# Changes to a minibinder against a Zixibacteria peptidase A2 domain-containing protein

The target is a peptidase A2 domain-containing protein from unclassified candidate division Zixibacteria.

Target sequence, possibly a single domain: MPKKLIIPYVSEQSNVFKKIKRPKLKLSIYSKYLKCWISIEDILADTGADISILPKSLGILMVGNYKNGKRYRITGLLPETATNMYLHKLSVRLADRKFKTTFAISNSNDIPPTLGRVGGLDNLDIQYKRGQKIVIHW

Starting minibinder sequence: MTNKEKFKKALKKLKEAIKKVKNKELKEKFKKLYKILKEKKGSGLAVIILYNLYKAAIELAEAYDKAQ

In silico complex, binder last:
Amino acid sequence: MPKKLIIPYVSEQSNVFKKIKRPKLKLSIYSKYLKCWISIEDILADTGADISILPKSLGILMVGNYKNGKRYRITGLLPETATNMYLHKLSVRLADRKFKTTFAISNSNDIPPTLGRVGGLDNLDIQYKRGQKIVIHW
Amino acid sequence: MTNKEKFKKALKKLKEAIKKVKNKELKEKFKKLYKILKEKKGSGLAVIILYNLYKAAIELAEAYDKAQ
Repeated sequence: MPKKLIIPYVSEQSNVFKKIKRPKLKLSIYSKYLKCWISIEDILADTGADISILPKSLGILMVGNYKNGKRYRITGLLPETATNMYLHKLSVRLADRKFKTTFAISNSNDIPPTLGRVGGLDNLDIQYKRGQKIVIHW
Repeated sequence: MTNKEKFKKALKKLKEAIKKVKNKELKEKFKKLYKILKEKKGSGLAVIILYNLYKAAIELAEAYDKAQ
């Protein structure tokens, strides 16, 4: 029987708009560092991100020595904002669905935890409802 | 509440949660993460990170104690 998950957006502060609602997911990730499943409640569902991302401290929580992953240097909008990212394949659960996906672990805490397209959102049928909620079918 | 105030509160919650962790190895791992975040200025993103670390510490402390 197919499942349906309705997740209201979360209100957050915005530099430009004072307050904005963002699509946030709860995702469980198996920590290789702690050898257990850890739930992360504030994962941004970002169709504009090619790959899933963890900030440095959550990356360390999941893998410990995150710099031993394959390194990529990701250039932001301005070249001086480029940061190194390190790729790690991790087991995840979204509700009762288990799969593996690659996270780019940032060398900085200045990026939100994010579920991106490849190996992530592209596995799901997602509706973004008028800036208020997401509906996920599986 | 301002992001600075939320950051200080979240940092305190994480410190308190770490005290409850009985497993020595796990406790030291969380202390290391605490030190990394303590040196940062309070932002909305830093608050999100701290909150998730706090929740992880509590859940693992409880699960580890039950497995004993």

All structures, and all verdicts on whether binding rises, falls or holds, are computed rather than measured.

## Y51K

Problem: Explain briefly how Y51K is predicted to change binding to the target.

Solution: It boosts predicted binding. On binder helix 3, Y51 only grazes target E41, and K51 has no lasting target contact, so the contacts do not explain the gain. This variant becomes the current lead.

## L45R/N52L

Problem: May I ask whether L45R/N52L is bad news for binding?

Solution: Yes, the prediction is very bad news, and neither change stays. On helix 3, L45 rests against target D110, I111 and P112, while R45 loses P112. Binder N52 hydrogen-bonds to the backbone of target E41. Leucine still touches target I40 and E41, but its side chain cannot form that bond. Either loss could matter.

## L53Q

Problem: Could you tell me whether L53Q is likely to hurt the interaction?

Solution: Yes, it is predicted to hurt badly, and it is dropped. L53, on helix 3, nestles against target L58 and L61. With glutamine, the binder cannot be placed reliably, probably because a polar amide suits this hydrophobic patch poorly.

## L33Y/I49L

Problem: Would L33Y/I49L be a gain or a loss for binding?

Solution: A large predicted loss, so the current lead stands. L33 on helix 2 meets target S57 and I60, while I49 on helix 3 meets target P55, L58 and N109. The variant has no dependable binding geometry. Tyrosine's bulk or leucine's different branching could be responsible.

## N52W

Problem: Is N52W worse at binding than the current lead?

Solution: Yes, it is predicted to be far worse and is set aside. Binder N52 lies against target I40 and bonds to the E41 backbone. Tryptophan yields no convincing complex, suggesting that its large ring cannot stand in for the small amide.

## L45M/I49M

Problem: True or false: compared with the current lead, L45M/I49M changes binding very little.

Solution: False; predicted binding deteriorates sharply, and the pair is discarded. Binder L45 covers the target loop from D110 to P112, and binder I49 sits against target P55, L58 and N109. With two flexible methionines, the binder's placement becomes uncertain. Hydrophobicity alone seems insufficient for at least one of these sites.

## I36V/I49F

Problem: How does I36V/I49F change binding?

Solution: It severely erodes predicted binding and is not kept. I36, on helix 2, only brushes target S57, I60 and N109, whereas binder I49 is seated against target P55, L58 and N109. No reliable complex emerges. Crowding by phenylalanine is plausible, but valine's effect cannot be separated out.

## L37H/I49E

Problem: I would like to ask whether L37H/I49E is bad news for binding.

Solution: Yes, predicted binding falls steeply, and the current lead remains. On helix 2, L37 skims target S57 and N109. Both H37 and E49 add hydrogen bonds to target S57, but position 49 loses target N109, and binder L53 loses target L58. The new bonds may not repay the cost of putting a charge beside hydrophobic residues.

## F30M

Problem: Could you let me know whether F30M is likely to hurt the interaction?

Solution: Yes, the expected harm is large, so F30 stays. Its ring reaches from helix 2 to target L61, while methionine makes only glancing contact with target L34 and L61. The broad, rigid ring probably fills this space better.

## N3H/F30N

Problem: Would N3H/F30N mean a gain or a loss for binding?

Solution: A heavy predicted loss, and both changes are dropped. N3, on helix 1, hardly reaches target Q13, while binder F30 leans on target L61. The variant has no trustworthy placement. Trading the hydrophobic ring for an amide is the likelier cause, though it is not tested alone.

## F30L/L45A

Problem: Is F30L/L45A worse at binding than the current lead?

Solution: Yes, it is computed to be much worse and is not adopted. Binder L30 loses phenylalanine's contact with target L61, and A45 scarcely reaches the target loop that leucine covers. Binder K51 gains a salt bridge to target D42, which apparently cannot offset the lost packing.

## I49L/K55V

Problem: True or false: I49L/K55V binds much as the current lead does.

Solution: False; modelled binding deteriorates greatly, and the variant is set aside. L49 keeps isoleucine's target partners, but binder I48 loses target P113 and binder L53 loses target L58. On helix 3, V55 gives up lysine's salt bridge to target E41. Shifted packing, the missing bridge or both could be at work.

## I49R

Problem: Explain briefly what I49R does to binding.

Solution: It strongly erodes predicted binding, so I49 stays. Arginine adds a hydrogen bond to target S57 but loses P55. Binder F30 also parts from target L61, and binder L45 from target I111. A long, charged side chain here seems to unsettle the wider interface.

## K40V/N52H

Problem: If you don't mind my asking, is K40V/N52H bad news for binding?

Solution: Yes, predicted binding weakens, and neither change is kept. K40, in a binder loop, forms a salt bridge with target D110, whereas V40 merely grazes target S57. H52 retains the bond to the target's E41 backbone and adds contact with L58. That retained bond may explain why the loss is milder than with the earlier changes at position 52.

## K55L/E59K

Problem: Could you say whether K55L/E59K is likely to hurt the interaction?

Solution: No, it is predicted to help, and both changes join Y51K in the current lead. On helix 3, L55 surrenders the salt bridge to target E41, while K59 hydrogen-bonds to the backbone of target W37, where E59 has no stable partner. Binder K51 also gains a salt bridge to target D42, and binder A56 and L60 gain contact with target L61 and L34, respectively. These additions plausibly outweigh the lost bridge, but neither change can take sole credit.

## L33Y/L60D

Problem: Is L33Y/L60D a gain or a loss for binding?

Solution: A major predicted loss, leaving the current lead in place. Binder L33 touches target S57 and I60, and L60, on helix 3, touches target L34. The variant finds no credible arrangement on the target. Tyrosine may crowd the first site, and charged aspartate may suit the second poorly.

## K40Q

Problem: Is K40Q worse at binding than the current lead?

Solution: No, it is predicted to be better and becomes the current lead. The binder loop trades lysine's salt bridge with target D110 for glutamine's packing against target N109. Exposed salt bridges often contribute little, and a shorter, neutral side chain may fit here more comfortably.

## I48Y/N52Y

Problem: True or false: relative to the current lead, I48Y/N52Y makes little difference to binding.

Solution: False; computed binding deteriorates drastically, and the pair is dropped. On helix 3, I48 meets target P113, while N52 engages target I40 and the E41 backbone. With two tyrosines, no reliable complex is found. Excess bulk or loss of the backbone bond could explain this.

## I36N

Problem: Explain how I36N affects binding.

Solution: It erodes predicted binding and is not kept. Binder I36 lightly touches target S57, I60 and N109, while asparagine holds no steady contact. Binder F30 loses target L34, and binder L33 loses target L61, so isoleucine may help position helix 2.

## The final design

The best design carries Y51K/K55L/E59K/K40Q. It is predicted to bind far better than the start, with a confidently modelled interface.

Final sequence: MTNKEKFKKALKKLKEAIKKVKNKELKEKFKKLYKILKEQKGSGLAVIILKNLYLAAIKLAEAYDKAQ

## Views of the changes

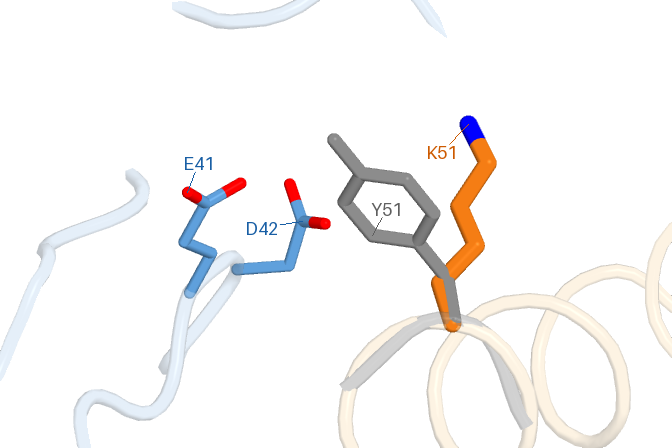
Y51K is shown with the old side chain in gray, the new one in orange, and target E41 and D42 in blue. Here and below, any dashes link polar atoms that lie close in one sampled model; the text follows the consensus of the predictions, so the two can differ.



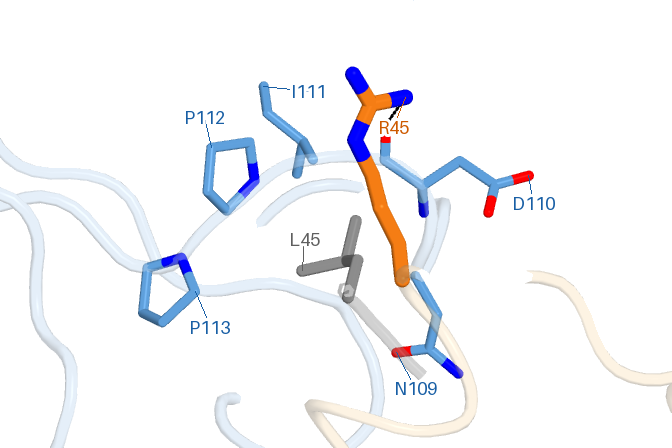
L45R is shown with target N109 through P113.



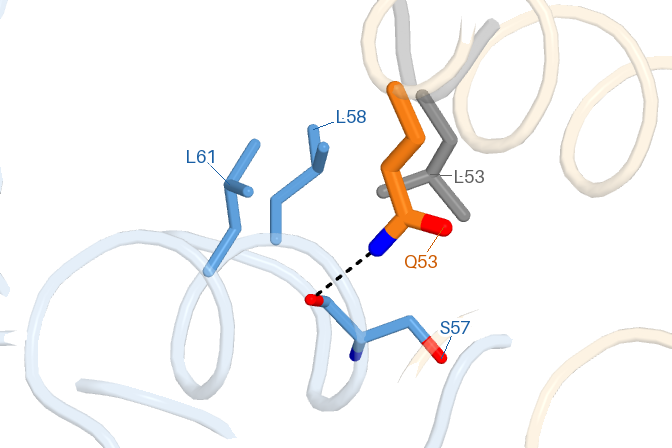
L53Q is shown with target S57, L58 and L61.



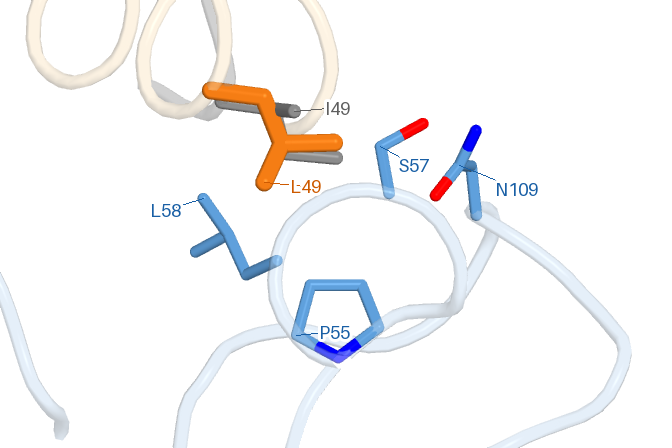
I49L is overlaid on the earlier design's pose, with target P55, S57, L58 and N109.



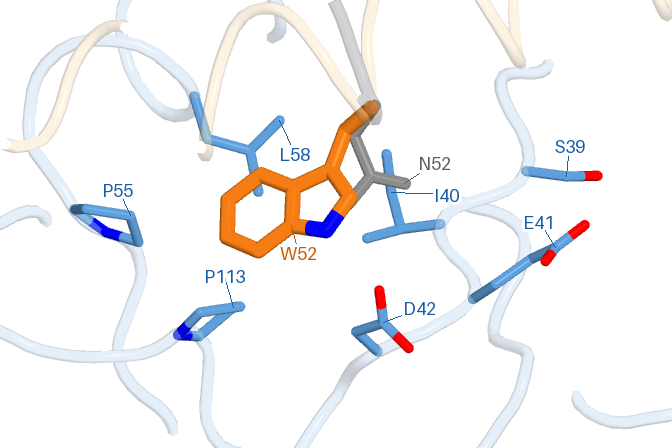
N52W is shown with target residues including I40, E41 and D42.



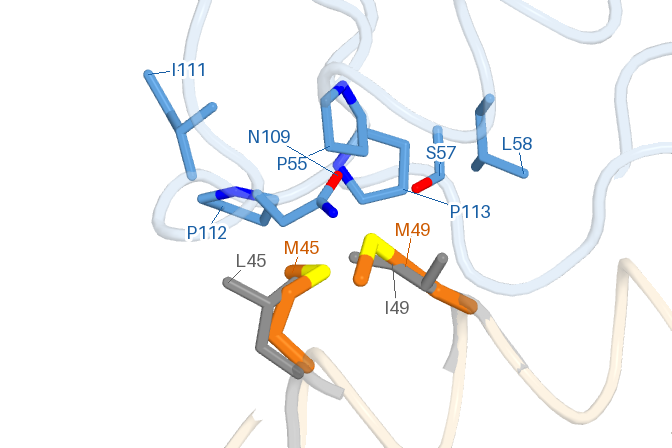
L45M/I49M is overlaid on the earlier design's pose, with target P55, L58, I111 and P112.



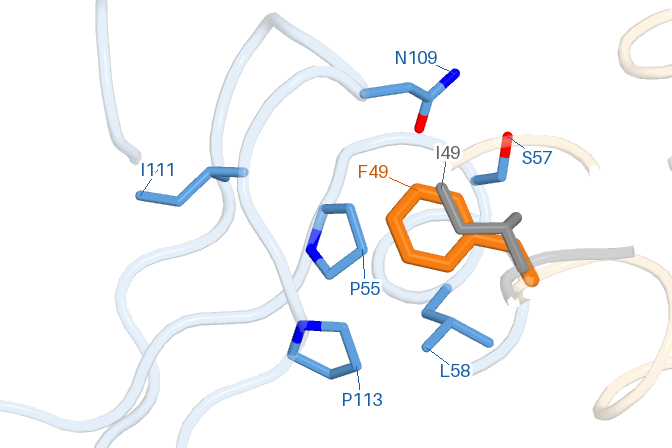
I49F is shown with target residues including P55, L58 and N109.



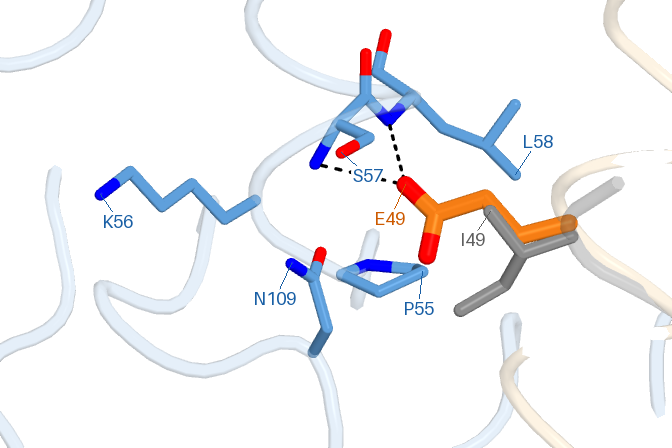
I49E is shown with target P55 through L58 and N109.



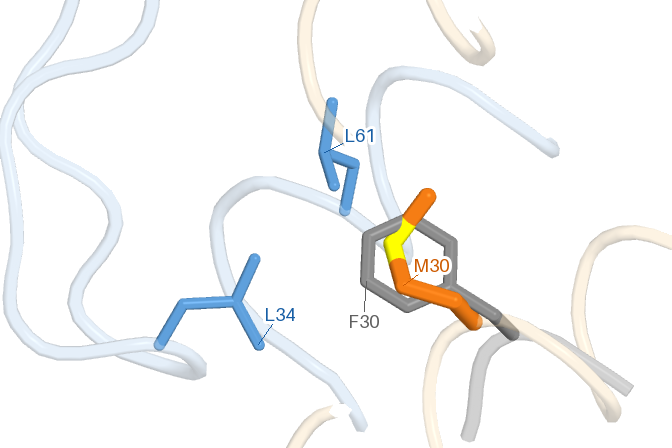
F30M is shown with target L34 and L61.



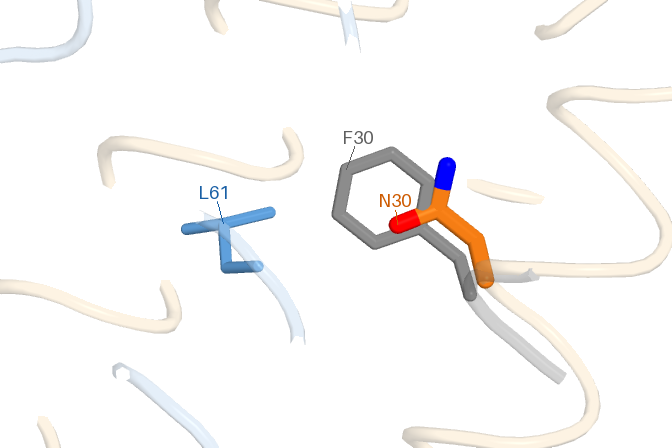
F30N is overlaid on the earlier design's pose, with target L61.



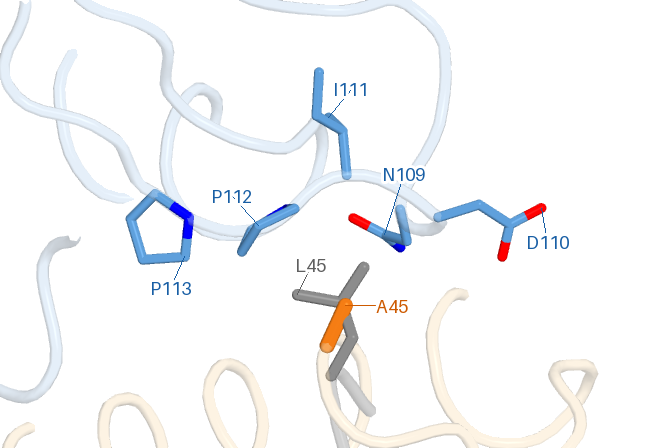
L45A is shown with target N109 through P113.



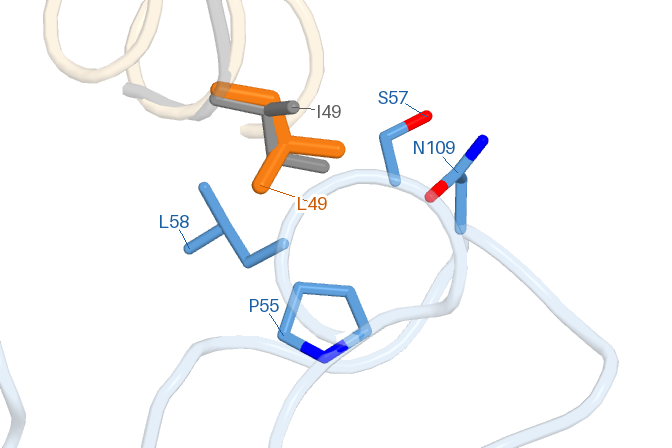
I49L is shown with target P55, S57, L58 and N109.



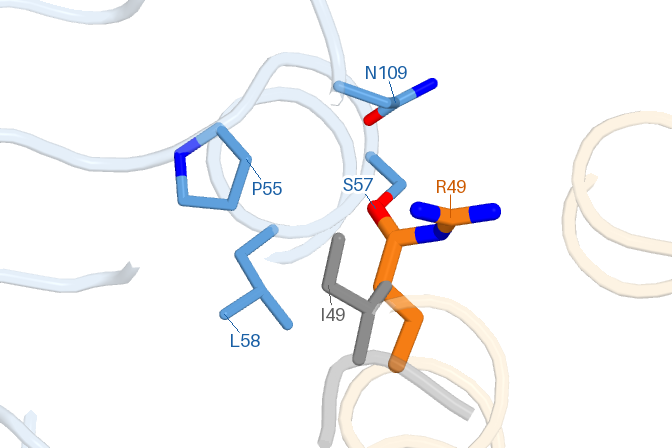
I49R is shown with target P55, S57, L58 and N109.



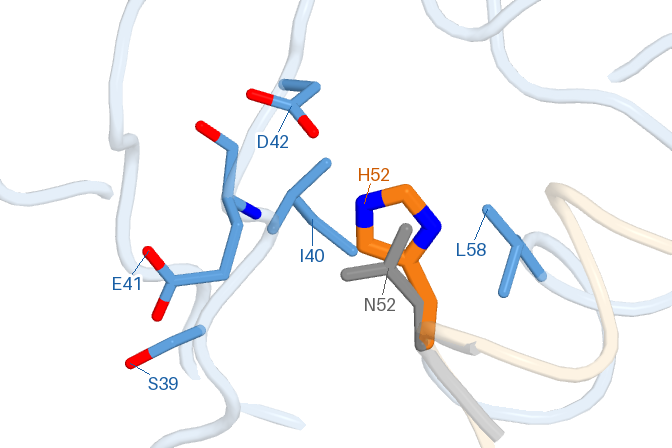
N52H is shown with target S39 through D42 and L58.



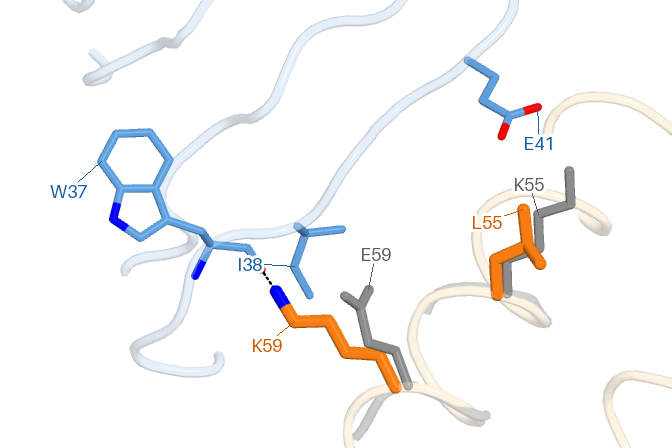
K55L/E59K is shown with target W37, I38 and E41.



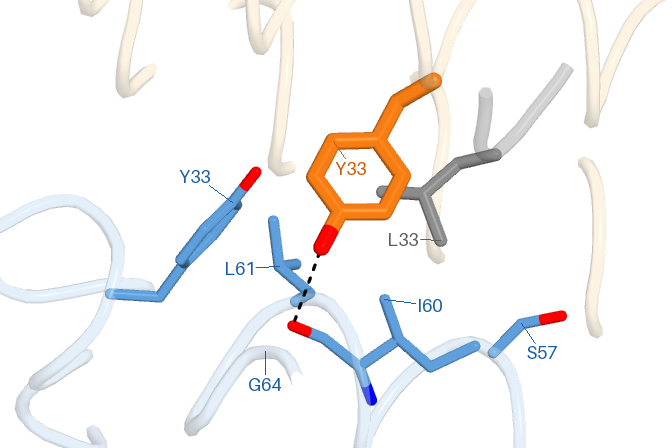
L33Y is shown with target residues including S57, I60 and L61.



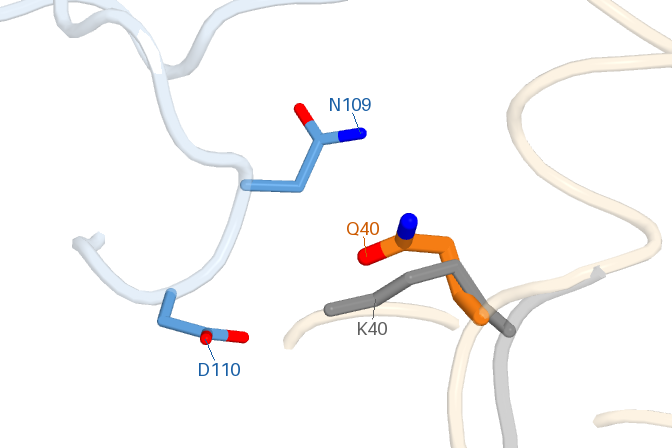
K40Q is shown with target N109 and D110.



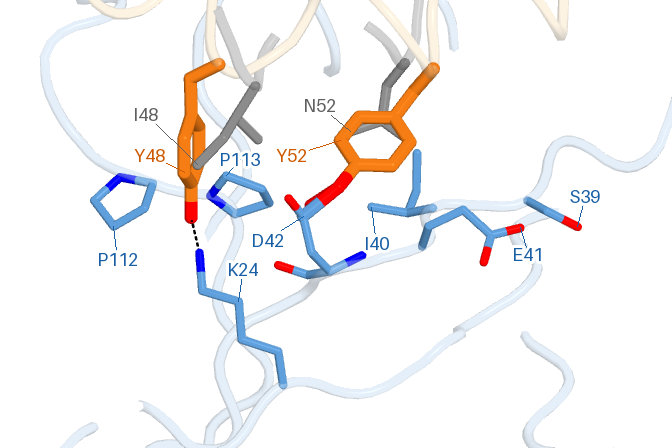
I48Y/N52Y is shown with target residues including I40, E41 and P113.



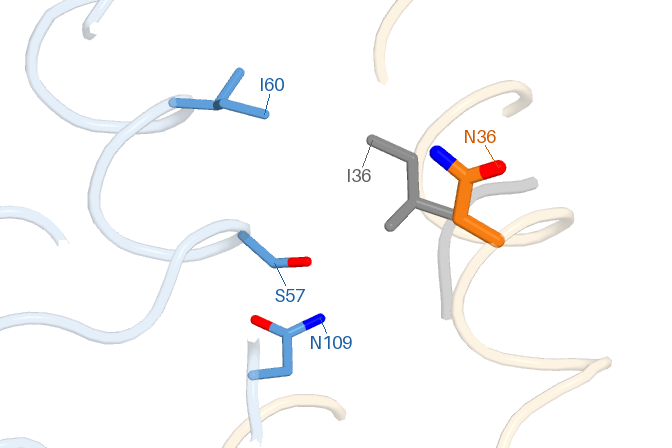
I36N is shown with target S57, I60 and N109.



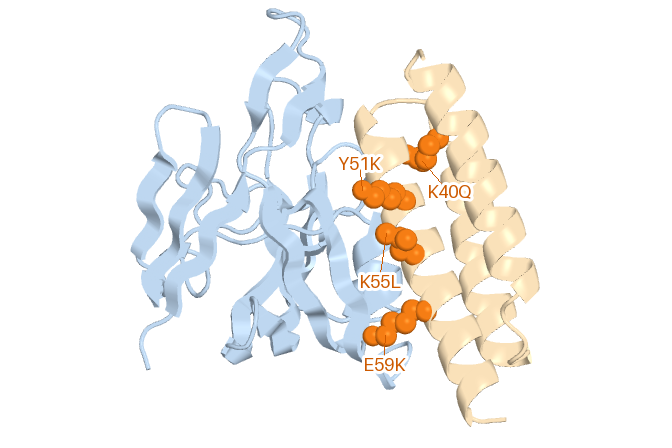
The final complex shows the target in pale blue, the binder in pale orange and the changed side chains as orange spheres.

## What this target wants from a binder

The predictions favor a closely fitted hydrophobic center, with binder F30, L33, I49 and L53 covering the target patch around P55, L58, I60 and L61, and binder L45 against the target loop from D110 to P112. Shape appears to matter: phenylalanine is preferred at 30, and every variant replacing I49 fares far worse, although only arginine is tested alone. Position 52 favors a small amide that bonds to the target's E41 backbone.

The predicted gains lie around this center. They favor lysine at 51 near target E41 and D42, leucine at 55 together with lysine at 59 near the target's W37 backbone, and glutamine at 40 beside target N109. The predictions argue against polar or charged replacements in the hydrophobic center, large aromatic rings at 52, and giving up packing for an extra hydrogen bond.